Interviewer: Let's start with the surface the binder covers. The target is an SCP2 domain-containing protein from Chloroflexota, and the site is mostly helical: leucines and methionines set among lysines and arginines, with a few loop residues at the edge. The two starting sequences are these.

Target: MKFEYYSREWCEEAQKRLNGDPDHLVAARNLIGTFCFRLYDCPDGTDRIAYWKFDKGKCLNVSWEARPAPWKEIRELPFDKEATIGRTSAPFDMFLALNKGEIGILELLRDPKYKIEGSKVEAMKQMKGLNSWNRVCMGIPIEE

Starting binder: SEKDLEILTFALAYLAYLADKEEGDENVNLPEEYKEAFKGKSPEERLEIIEKALETIKDPEIKAEGFEALESARKVLKRIEERERRRR

Predicted complex (target, then binder):
Amino acid sequence: MKFEYYSREWCEEAQKRLNGDPDHLVAARNLIGTFCFRLYDCPDGTDRIAYWKFDKGKCLNVSWEARPAPWKEIRELPFDKEATIGRTSAPFDMFLALNKGEIGILELLRDPKYKIEGSKVEAMKQMKGLNSWNRVCMGIPIEE
Amino acid sequence: SEKDLEILTFALAYLAYLADKEEGDENVNLPEEYKEAFKGKSPEERLEIIEKALETIKDPEIKAEGFEALESARKVLKRIEERERRRR
Repeated sequence: MKFEYYSREWCEEAQKRLNGDPDHLVAARNLIGTFCFRLYDCPDGTDRIAYWKFDKGKCLNVSWEARPAPWKEIRELPFDKEATIGRTSAPFDMFLALNKGEIGILELLRDPKYKIEGSKVEAMKQMKGLNSWNRVCMGIPIEE
Repeated sequence: SEKDLEILTFALAYLAYLADKEEGDENVNLPEEYKEAFKGKSPEERLEIIEKALETIKDPEIKAEGFEALESARKVLKRIEERERRRR
């Protein structure tokens, strides 16, 4: 079965695979907290926002919403450092490049097209877990 | 600036490398682009190279984040070295 990248169904499949992957749960055992992603100008004409809540690598919850672009409310949403460890915002095609392995997390950090809010230092301490999360997502078959 | 972000990423990459080594991942490798800068350097010498680079950052917020990463890397390295000393 193939998924539309970063659809609600893709996010739910990612959660299922993360929680059922023993190698991920070992690699990501220090991955704790909530991460927010904002994807702009998706191919269906939407902006999307997702929150991923982790407890030691296990994804307890993933929320997902989409509205016609430009979705002003989420583009102007203040960063909530009390609710999330970090928020990454970029156009859809930049997230797709990451999921295809065309760029890695380090390239993301130095590319100003990715807006990163929150502690990069804390994120680097959990890099093994973040890489494991990315690996699992990259294994989900997506529609072209 | 892009140069400031590149230098910050250098410090962050080394912190990530050390954090992975602390977690016991024996297959952790430095990104290829940094290997030449660190060739033949001790862990302490590598931190000095990063510190000198961070000193050239112009943007004060990026600079502060870079030095935060450097201090975190120093703490991680100290824990790794103490663990290795106890294992001998």

Which binder residues meet that surface?

Designer: Mostly helix 1 of the binder. Its L12 and L15 lie against the target's V121 and M124, and L12 also touches K120. Binder T9 and A13 sit on target L106, L5 on R110, A16 on M124 and M127, and A19 on K125. Around them are polar contacts: binder E23 hydrogen-bonds to target N30, D25 pairs with K128, and E33 on helix 2 pairs with R110. P31, in a loop, touches L106, while E65 and E68 on helix 4 reach K120 and V121. Everything we say here about structure or binding is a computed prediction, not a laboratory result.

Interviewer: Take the mutant with T9->I, A13->V and D20->Q, all on helix 1. Might it be expected to bind the target more poorly?

Designer: No, it is predicted to bind better, so it becomes the parent sequence. I9 now covers target L109 and R110 instead of L106, and V13 makes only slight contact with L106. Q20 gains the most visible contacts: D20 hardly met K128, whereas Q20 lies on M127 and K128 and hydrogen-bonds to N131. Nearby, binder E6 forms a salt bridge with R110, while D25 loses its own with K128. Losing a negative charge at 20 costs nothing obvious, but the three mutations came together, so none can take the credit.

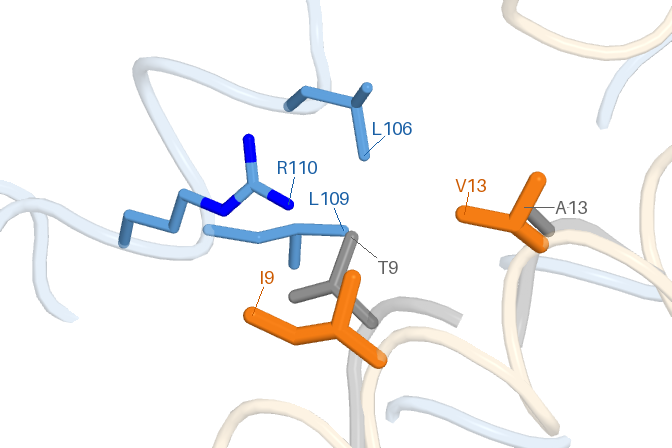
Binder mutations T9->I and A13->V near target L106, L109 and R110, with old side chains gray, new ones orange and target residues blue. Here and below, any dashes link polar atoms that lie close in one sampled model; some don't hold up in repeat predictions, and the text doesn't count them.

Interviewer: I'm tempted to drop K3->I, I9->A and A19->L from the panel. Would that mean missing a better binder?

Designer: No, drop it; predicted binding declines by a large margin. A9 keeps L109 but loses R110, probably because alanine is too short to cover both. L19 adds M124 to the K125 contact, yet binder E6 loses its salt bridge with R110 and A16 loses M127. Position 3 has no steady contact before or after. The parent sequence stands, with the blame unassigned among the three.

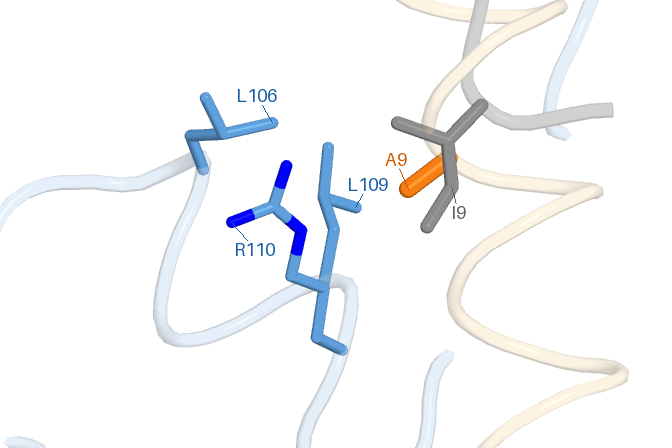
Binder mutation I9->A beside target L106, L109 and R110.

Interviewer: Next, D25->Y in the loop, E33->K on helix 2 and A69->Q on helix 4. Stronger binder, weaker binder, or no change?

Designer: Weaker binder, by a large predicted margin. The model finds no dependable placement for this mutant, so there are no new contacts to read. In the parent sequence, E33 pairs with target R110; a lysine there would put positive against positive, a likely part of the problem. D25 and A69 make only slight contacts, with K128 and V121, and their shares can't be separated. The parent sequence is unchanged.

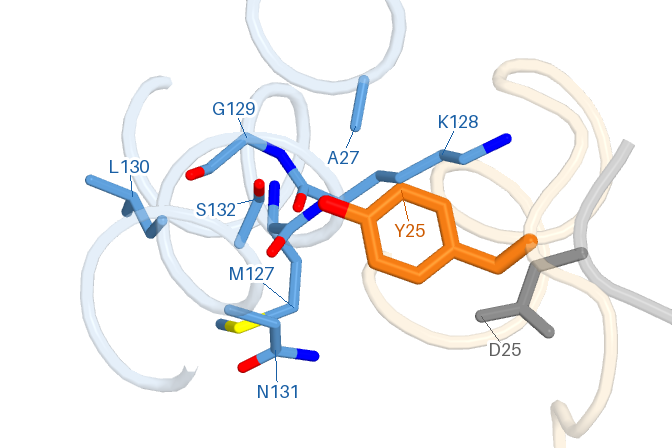
Binder mutation D25->Y laid onto the earlier design's pose, near target residues A27 and M127 to S132.

Interviewer: Is L15->Y, on helix 1, favourable or unfavourable for binding?

Designer: Unfavourable, and strongly so in the prediction. Y15 still touches target V121, M124 and K125, just as L15 does. The losses are next door: binder A16 and Q20 both let go of M127, and A19 lets go of K125. A new salt bridge from binder E65 to K120 doesn't make up for them. The likely reason is size, with the bulkier ring disturbing its neighbours' fit. L15 stays.

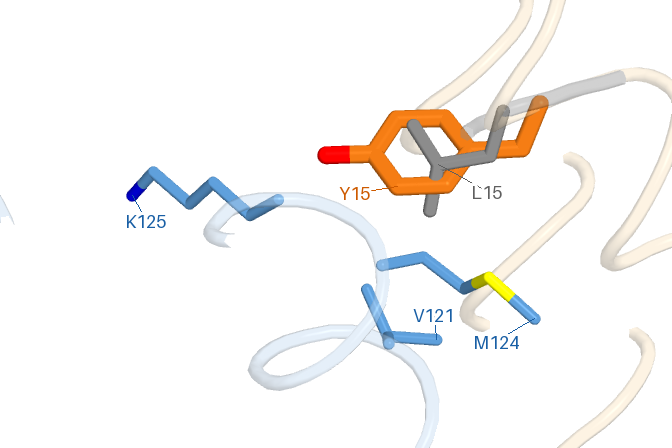
Binder mutation L15->Y against target V121, M124 and K125.

Interviewer: Might the V13->E mutant, also on helix 1, be expected to bind more poorly?

Designer: Yes, much poorer binding is predicted. E13 actually touches target L106 more than V13 does, and E65 gains a salt bridge with K120, but binder P31 loses L106. More contact isn't better contact here: a charged side chain against a leucine is probably a poor match. V13 remains in the parent sequence.

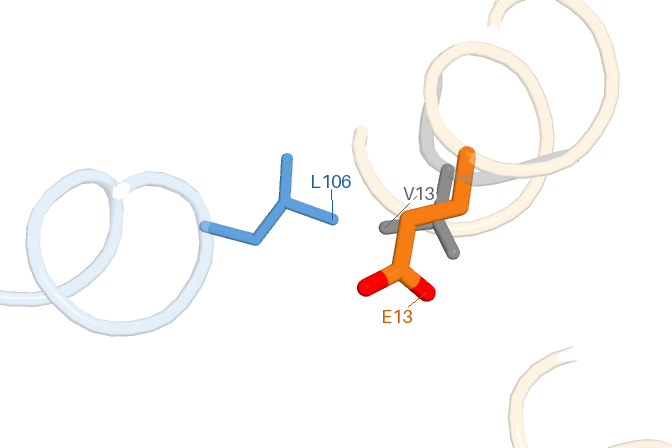
Binder mutation V13->E facing target L106.

Interviewer: If I leave out E23->Q, near the end of helix 1, do I miss a better binder?

Designer: Yes, keep it; it is predicted to bind better, and it joins the parent sequence. E23 has a salt bridge with target R29 and a hydrogen bond to N30. Q23 gives up both, and its side chain hydrogen-bonds to the backbone of K125 instead. The binder's own backbone at 23 still bonds to K128, and the side chain still rests there. This is a single mutation, so the gain belongs to it, though the contacts alone don't say why the exchange pays.

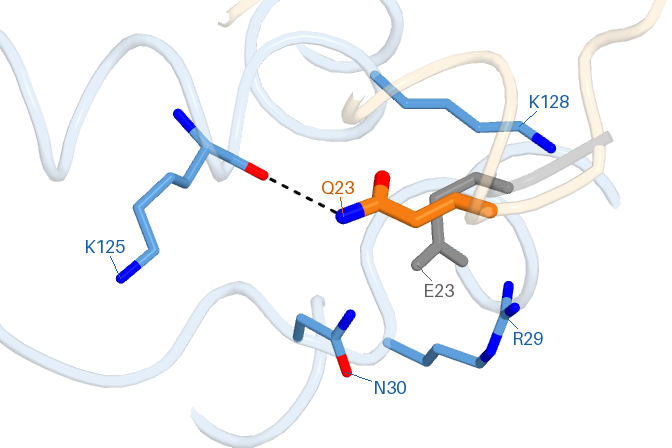
Binder mutation E23->Q among target R29, N30, K125 and K128.

Interviewer: L12->Y, in the middle of helix 1: which bin?

Designer: Weaker binder, with a large predicted drop. L12 covers target K120, V121 and M124, but with tyrosine the model no longer settles on a trustworthy pose. A larger side chain with a polar hydroxyl may not fit where leucine does. The parent sequence keeps L12.

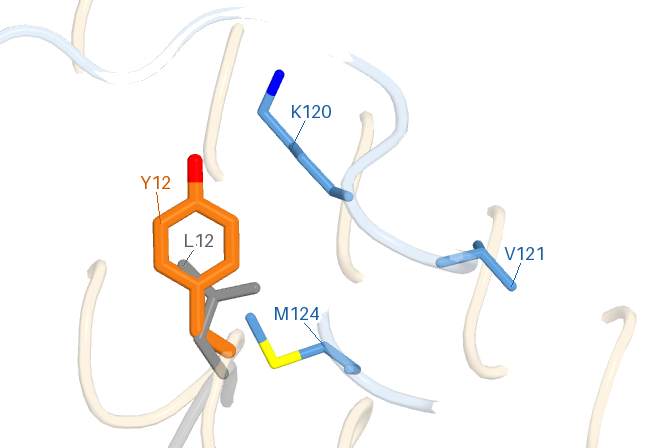
Binder mutation L12->Y at target K120, V121 and M124.

Interviewer: Then E6->R, V13->F and Q20->S together on helix 1. Favourable or unfavourable?

Designer: Unfavourable, again by a wide predicted margin. E6 pairs with target R110, so R6 turns an attraction into a clash of like charges. S20 is shorter than Q20 and loses both M127 and the hydrogen bond to N131. F13 does gain contact with L106 and L109, but P31 loses L106. Charge at 6 is the clearest suspect, though the mutations aren't tested apart here. None is carried forward.

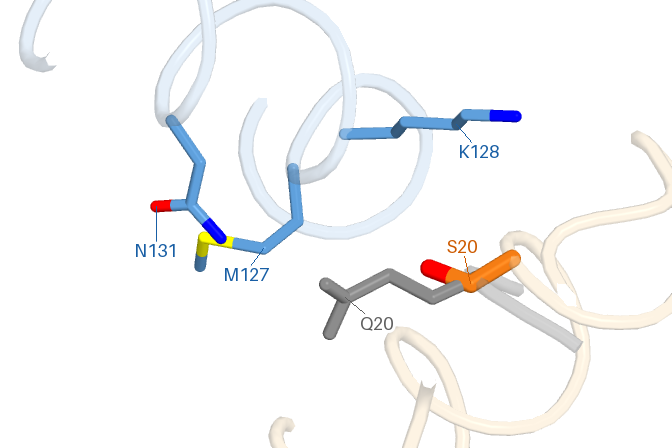
Binder mutation Q20->S near target M127, K128 and N131.

Interviewer: On helix 4, might E68->R be expected to weaken binding?

Designer: Yes, far weaker binding is predicted. That is a surprise on charge alone, because E68 sits near target E122, and arginine removes that repulsion. What fades is the contact with V121, which R68 only grazes. That loss looks small beside the predicted drop, so the contacts explain it only in part. E68 stays.

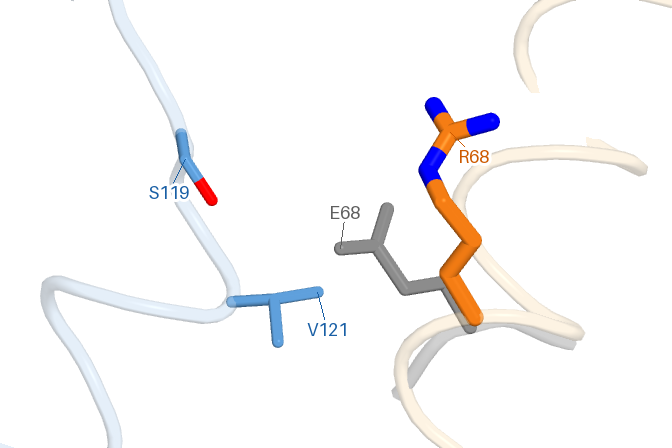
Binder mutation E68->R by target S119 and V121.

Interviewer: Should L5->R, A16->S and V28->I come off the panel, or would we lose a better binder?

Designer: Take it off; binding is predicted to be worse, though the drop is not among the largest. L5 lightly touches target L109 and R110, and R5 has no lasting contact, plausibly because R110 repels it. S16 keeps M124 but loses M127. V28, in a loop, touches nothing steadily in either form. The parent sequence holds, and the cost can't be divided between positions 5 and 16.

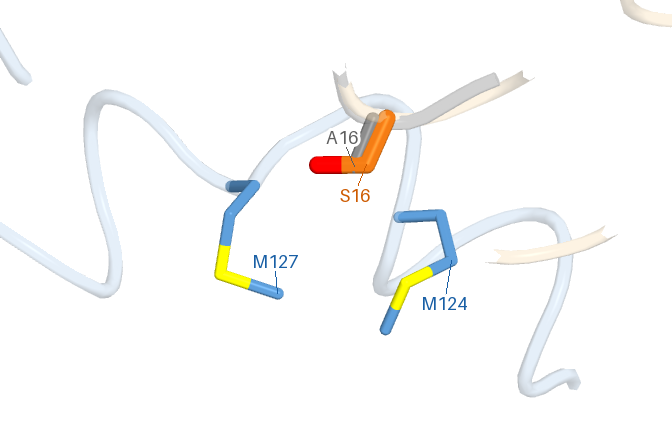
Binder mutation A16->S against target M124 and M127.

Interviewer: Sort I9->M for me: stronger, weaker, or no change?

Designer: Weaker, and by a lot in the prediction. I9 covers target L109 and R110; with methionine there, the model gives no reliable arrangement. Both side chains are hydrophobic and similar in size, so greasiness alone isn't enough at this position. The contacts don't tell us what is. I9 stays.

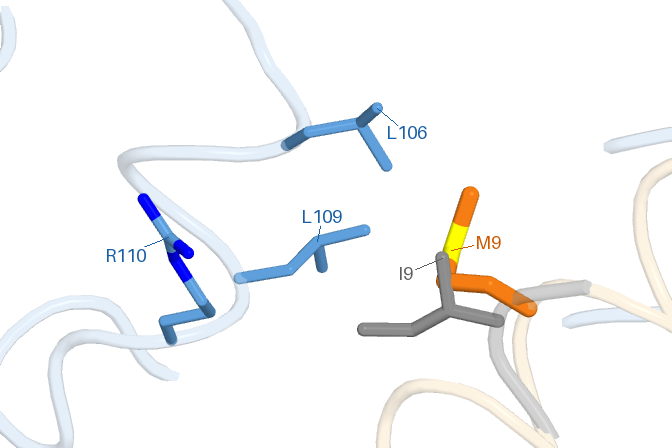
Binder mutation I9->M near target L106, L109 and R110.

Interviewer: And E6->I, one turn earlier on helix 1. Favourable?

Designer: Unfavourable, with a large predicted loss. E6 both touches target R110 and forms a salt bridge with it, while I6 finds no steady partner at all. Isoleucine has no charge to offer an arginine, which is the likely reason. As a single mutation, it shows that E6 matters in the model, and E6 is kept.

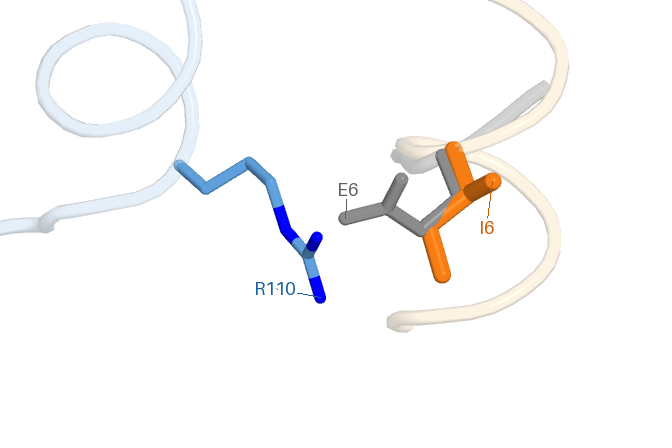
Binder mutation E6->I beside target R110.

Interviewer: Might L5->F, L12->F and V13->I, a wholly hydrophobic set, be expected to bind more poorly?

Designer: Yes, much more poorly, according to the prediction. No credible pose emerges, so the new contacts can't be described. The parent sequence has L12 on target K120, V121 and M124, with L5 and V13 making lighter contacts. All three replacements are larger or differently shaped, and crowding is a reasonable guess, but which one does the harm is unknown. The parent sequence is unchanged.

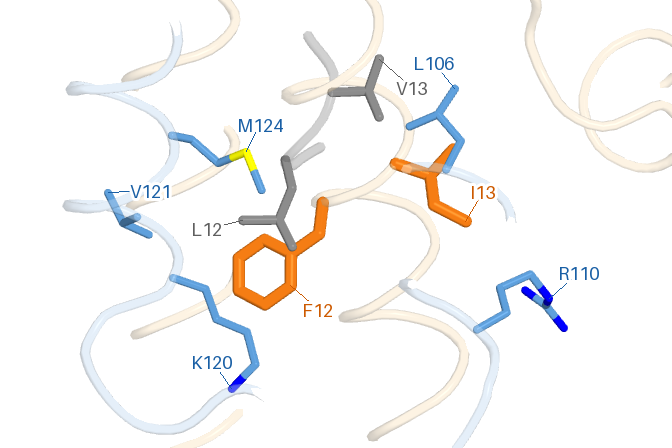
Binder mutations L12->F and V13->I around target L106, R110, K120, V121 and M124.

Interviewer: Would dropping I9->Y cost us a better binder?

Designer: No, drop it; a large decline is predicted. On paper it looks good: Y9 keeps target L109 and R110, and its side chain adds a hydrogen bond to the backbone of L109. The strain between binder E68 and target E122 also goes away. So the listed contacts don't explain the fall; tyrosine's bulk may be at fault, but that is a guess. I9 remains.

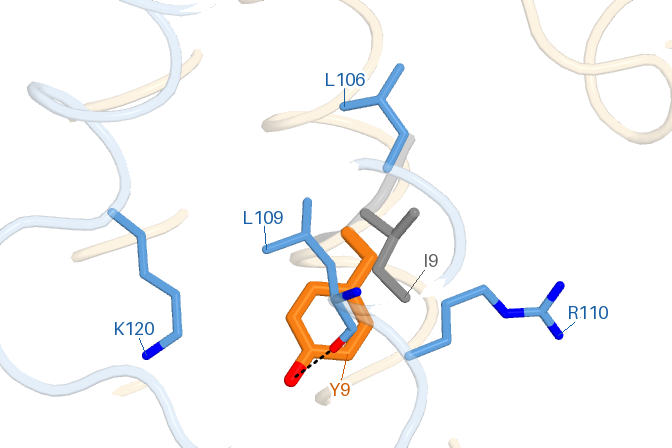
Binder mutation I9->Y with target L106, L109, R110 and K120.

Interviewer: Which bin for E6->D, Q23->E and V28->S?

Designer: Weaker binder, by a large predicted margin. D6 keeps the salt bridge with target R110 but not the broader contact, as expected from a shorter side chain. E23 returns to N30 and gives up the K125 backbone, undoing a mutation that helped on its own. Position 28 again has no steady contact. Restoring E23 probably contributes, but the split with D6 is unknown, and the parent sequence keeps E6 and Q23.

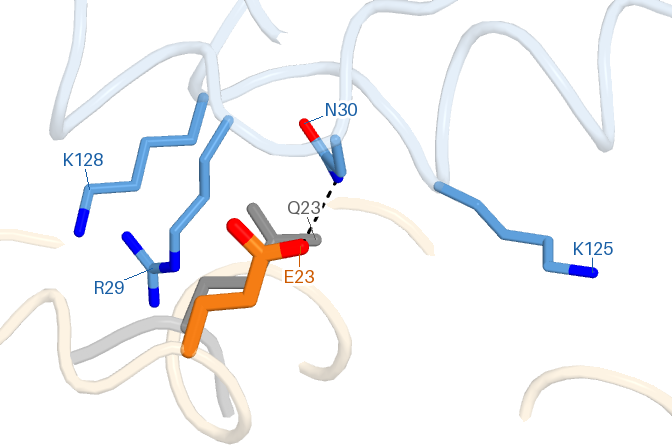
Binder mutation Q23->E among target R29, N30, K125 and K128.

Interviewer: E6->D again, now with Q20->N on helix 1 and E65->L on helix 4. Favourable or not?

Designer: Unfavourable, and heavily so in the prediction. The model can't place this mutant with any certainty. At stake are E6's salt bridge with target R110, Q20's contacts with M127, K128 and N131, and E65's contact with K120. Two of the new side chains are shorter, and leucine removes a negative charge near a lysine; any of these could hurt. Nothing is carried forward.

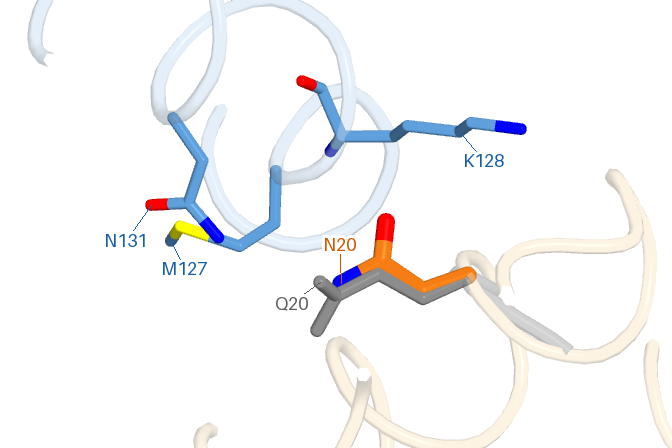
Binder mutation Q20->N laid onto the earlier design's pose, near target M127, K128 and N131.

Interviewer: Might L12->I, L15->K and A19->Y be expected to bind more poorly?

Designer: Yes, far more poorly, the model predicts, and again without a pose to trust. L15 sits on target V121, M124 and K125, so a lysine there would bring positive charge towards K125, a likely source of trouble. I12 and Y19 change the packing at K120, V121, M124 and K125 too, and the three can't be told apart. The parent sequence stays as it is.

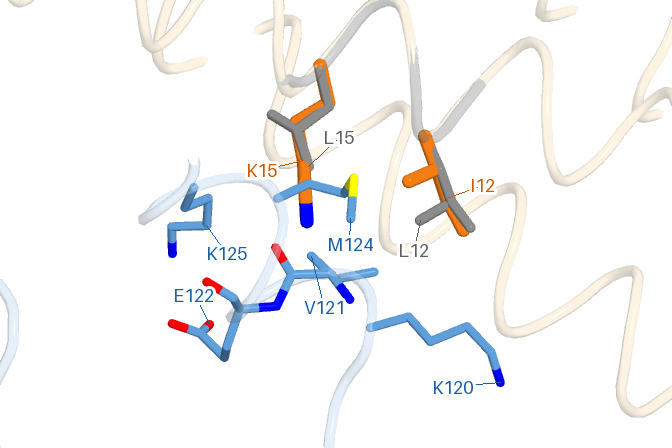
Binder mutations L12->I and L15->K laid onto the earlier design's pose, near target K120 to E122, M124 and K125.

Interviewer: And L12->H: leave it out, or would that lose a better binder?

Designer: Leave it out; predicted binding falls sharply. As with tyrosine at this position, no believable pose results. Histidine is more polar than leucine, so it is probably a poor match for target V121 and M124. L12 stays.

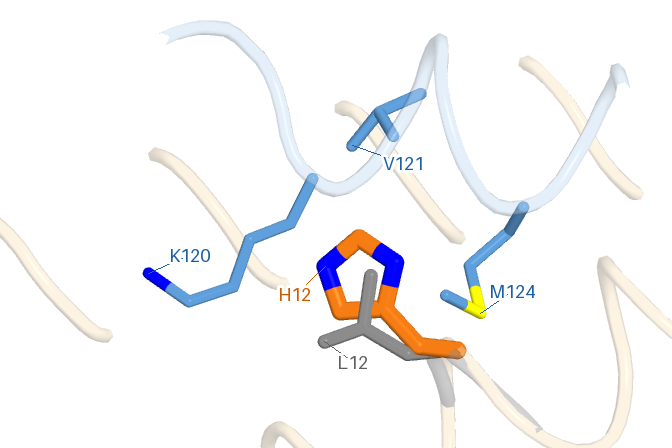
Binder mutation L12->H laid onto the earlier design's pose, at target K120, V121 and M124.

Interviewer: So which sequence is the overall best?

Designer: The parent sequence as it now stands: the start plus T9->I, A13->V, D20->Q and E23->Q. It is predicted to bind far better than the start, with a confidently modelled interface.

Final binder: SEKDLEILIFALVYLAYLAQKEQGDENVNLPEEYKEAFKGKSPEERLEIIEKALETIKDPEIKAEGFEALESARKVLKRIEERERRRR

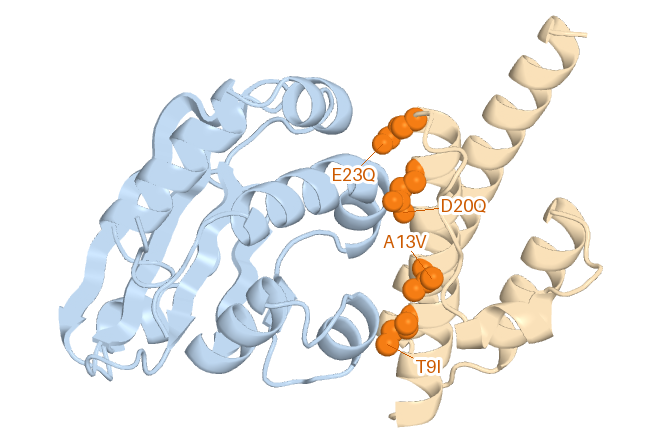
The whole final complex, target pale blue and binder pale orange, with the side chains changed from the start as orange spheres.

Interviewer: What does this target want from a binder?

Designer: The predictions favor a helix with a precise hydrophobic stripe and matched polar contacts beside it. Leucine suits 12 and 15, against target V121 and M124. Tyrosine fails alone at both and histidine at 12; phenylalanine or isoleucine at 12 and lysine at 15 fail only in company. Isoleucine suits 9, over L109 and R110: methionine and tyrosine fail there singly, alanine in a group. Valine is the choice at 13 by L106, where glutamate alone is harmful.

For polar contacts, keep glutamate at 6 for R110. Isoleucine fails there alone, and arginine and aspartate only within groups. Glutamine beats glutamate at 23, near K125 and K128. Glutamine also looks good at 20, by M127, K128 and N131, though it arrived with other mutations. Keep E68, even though its contacts don't fully say why, and E33 opposite R110, with less certainty.

Avoid positive charge facing R110, charge against L106, and extra bulk along the stripe. And don't judge by contact count: Y9 and E13 both add contacts, yet both are predicted to bind far worse.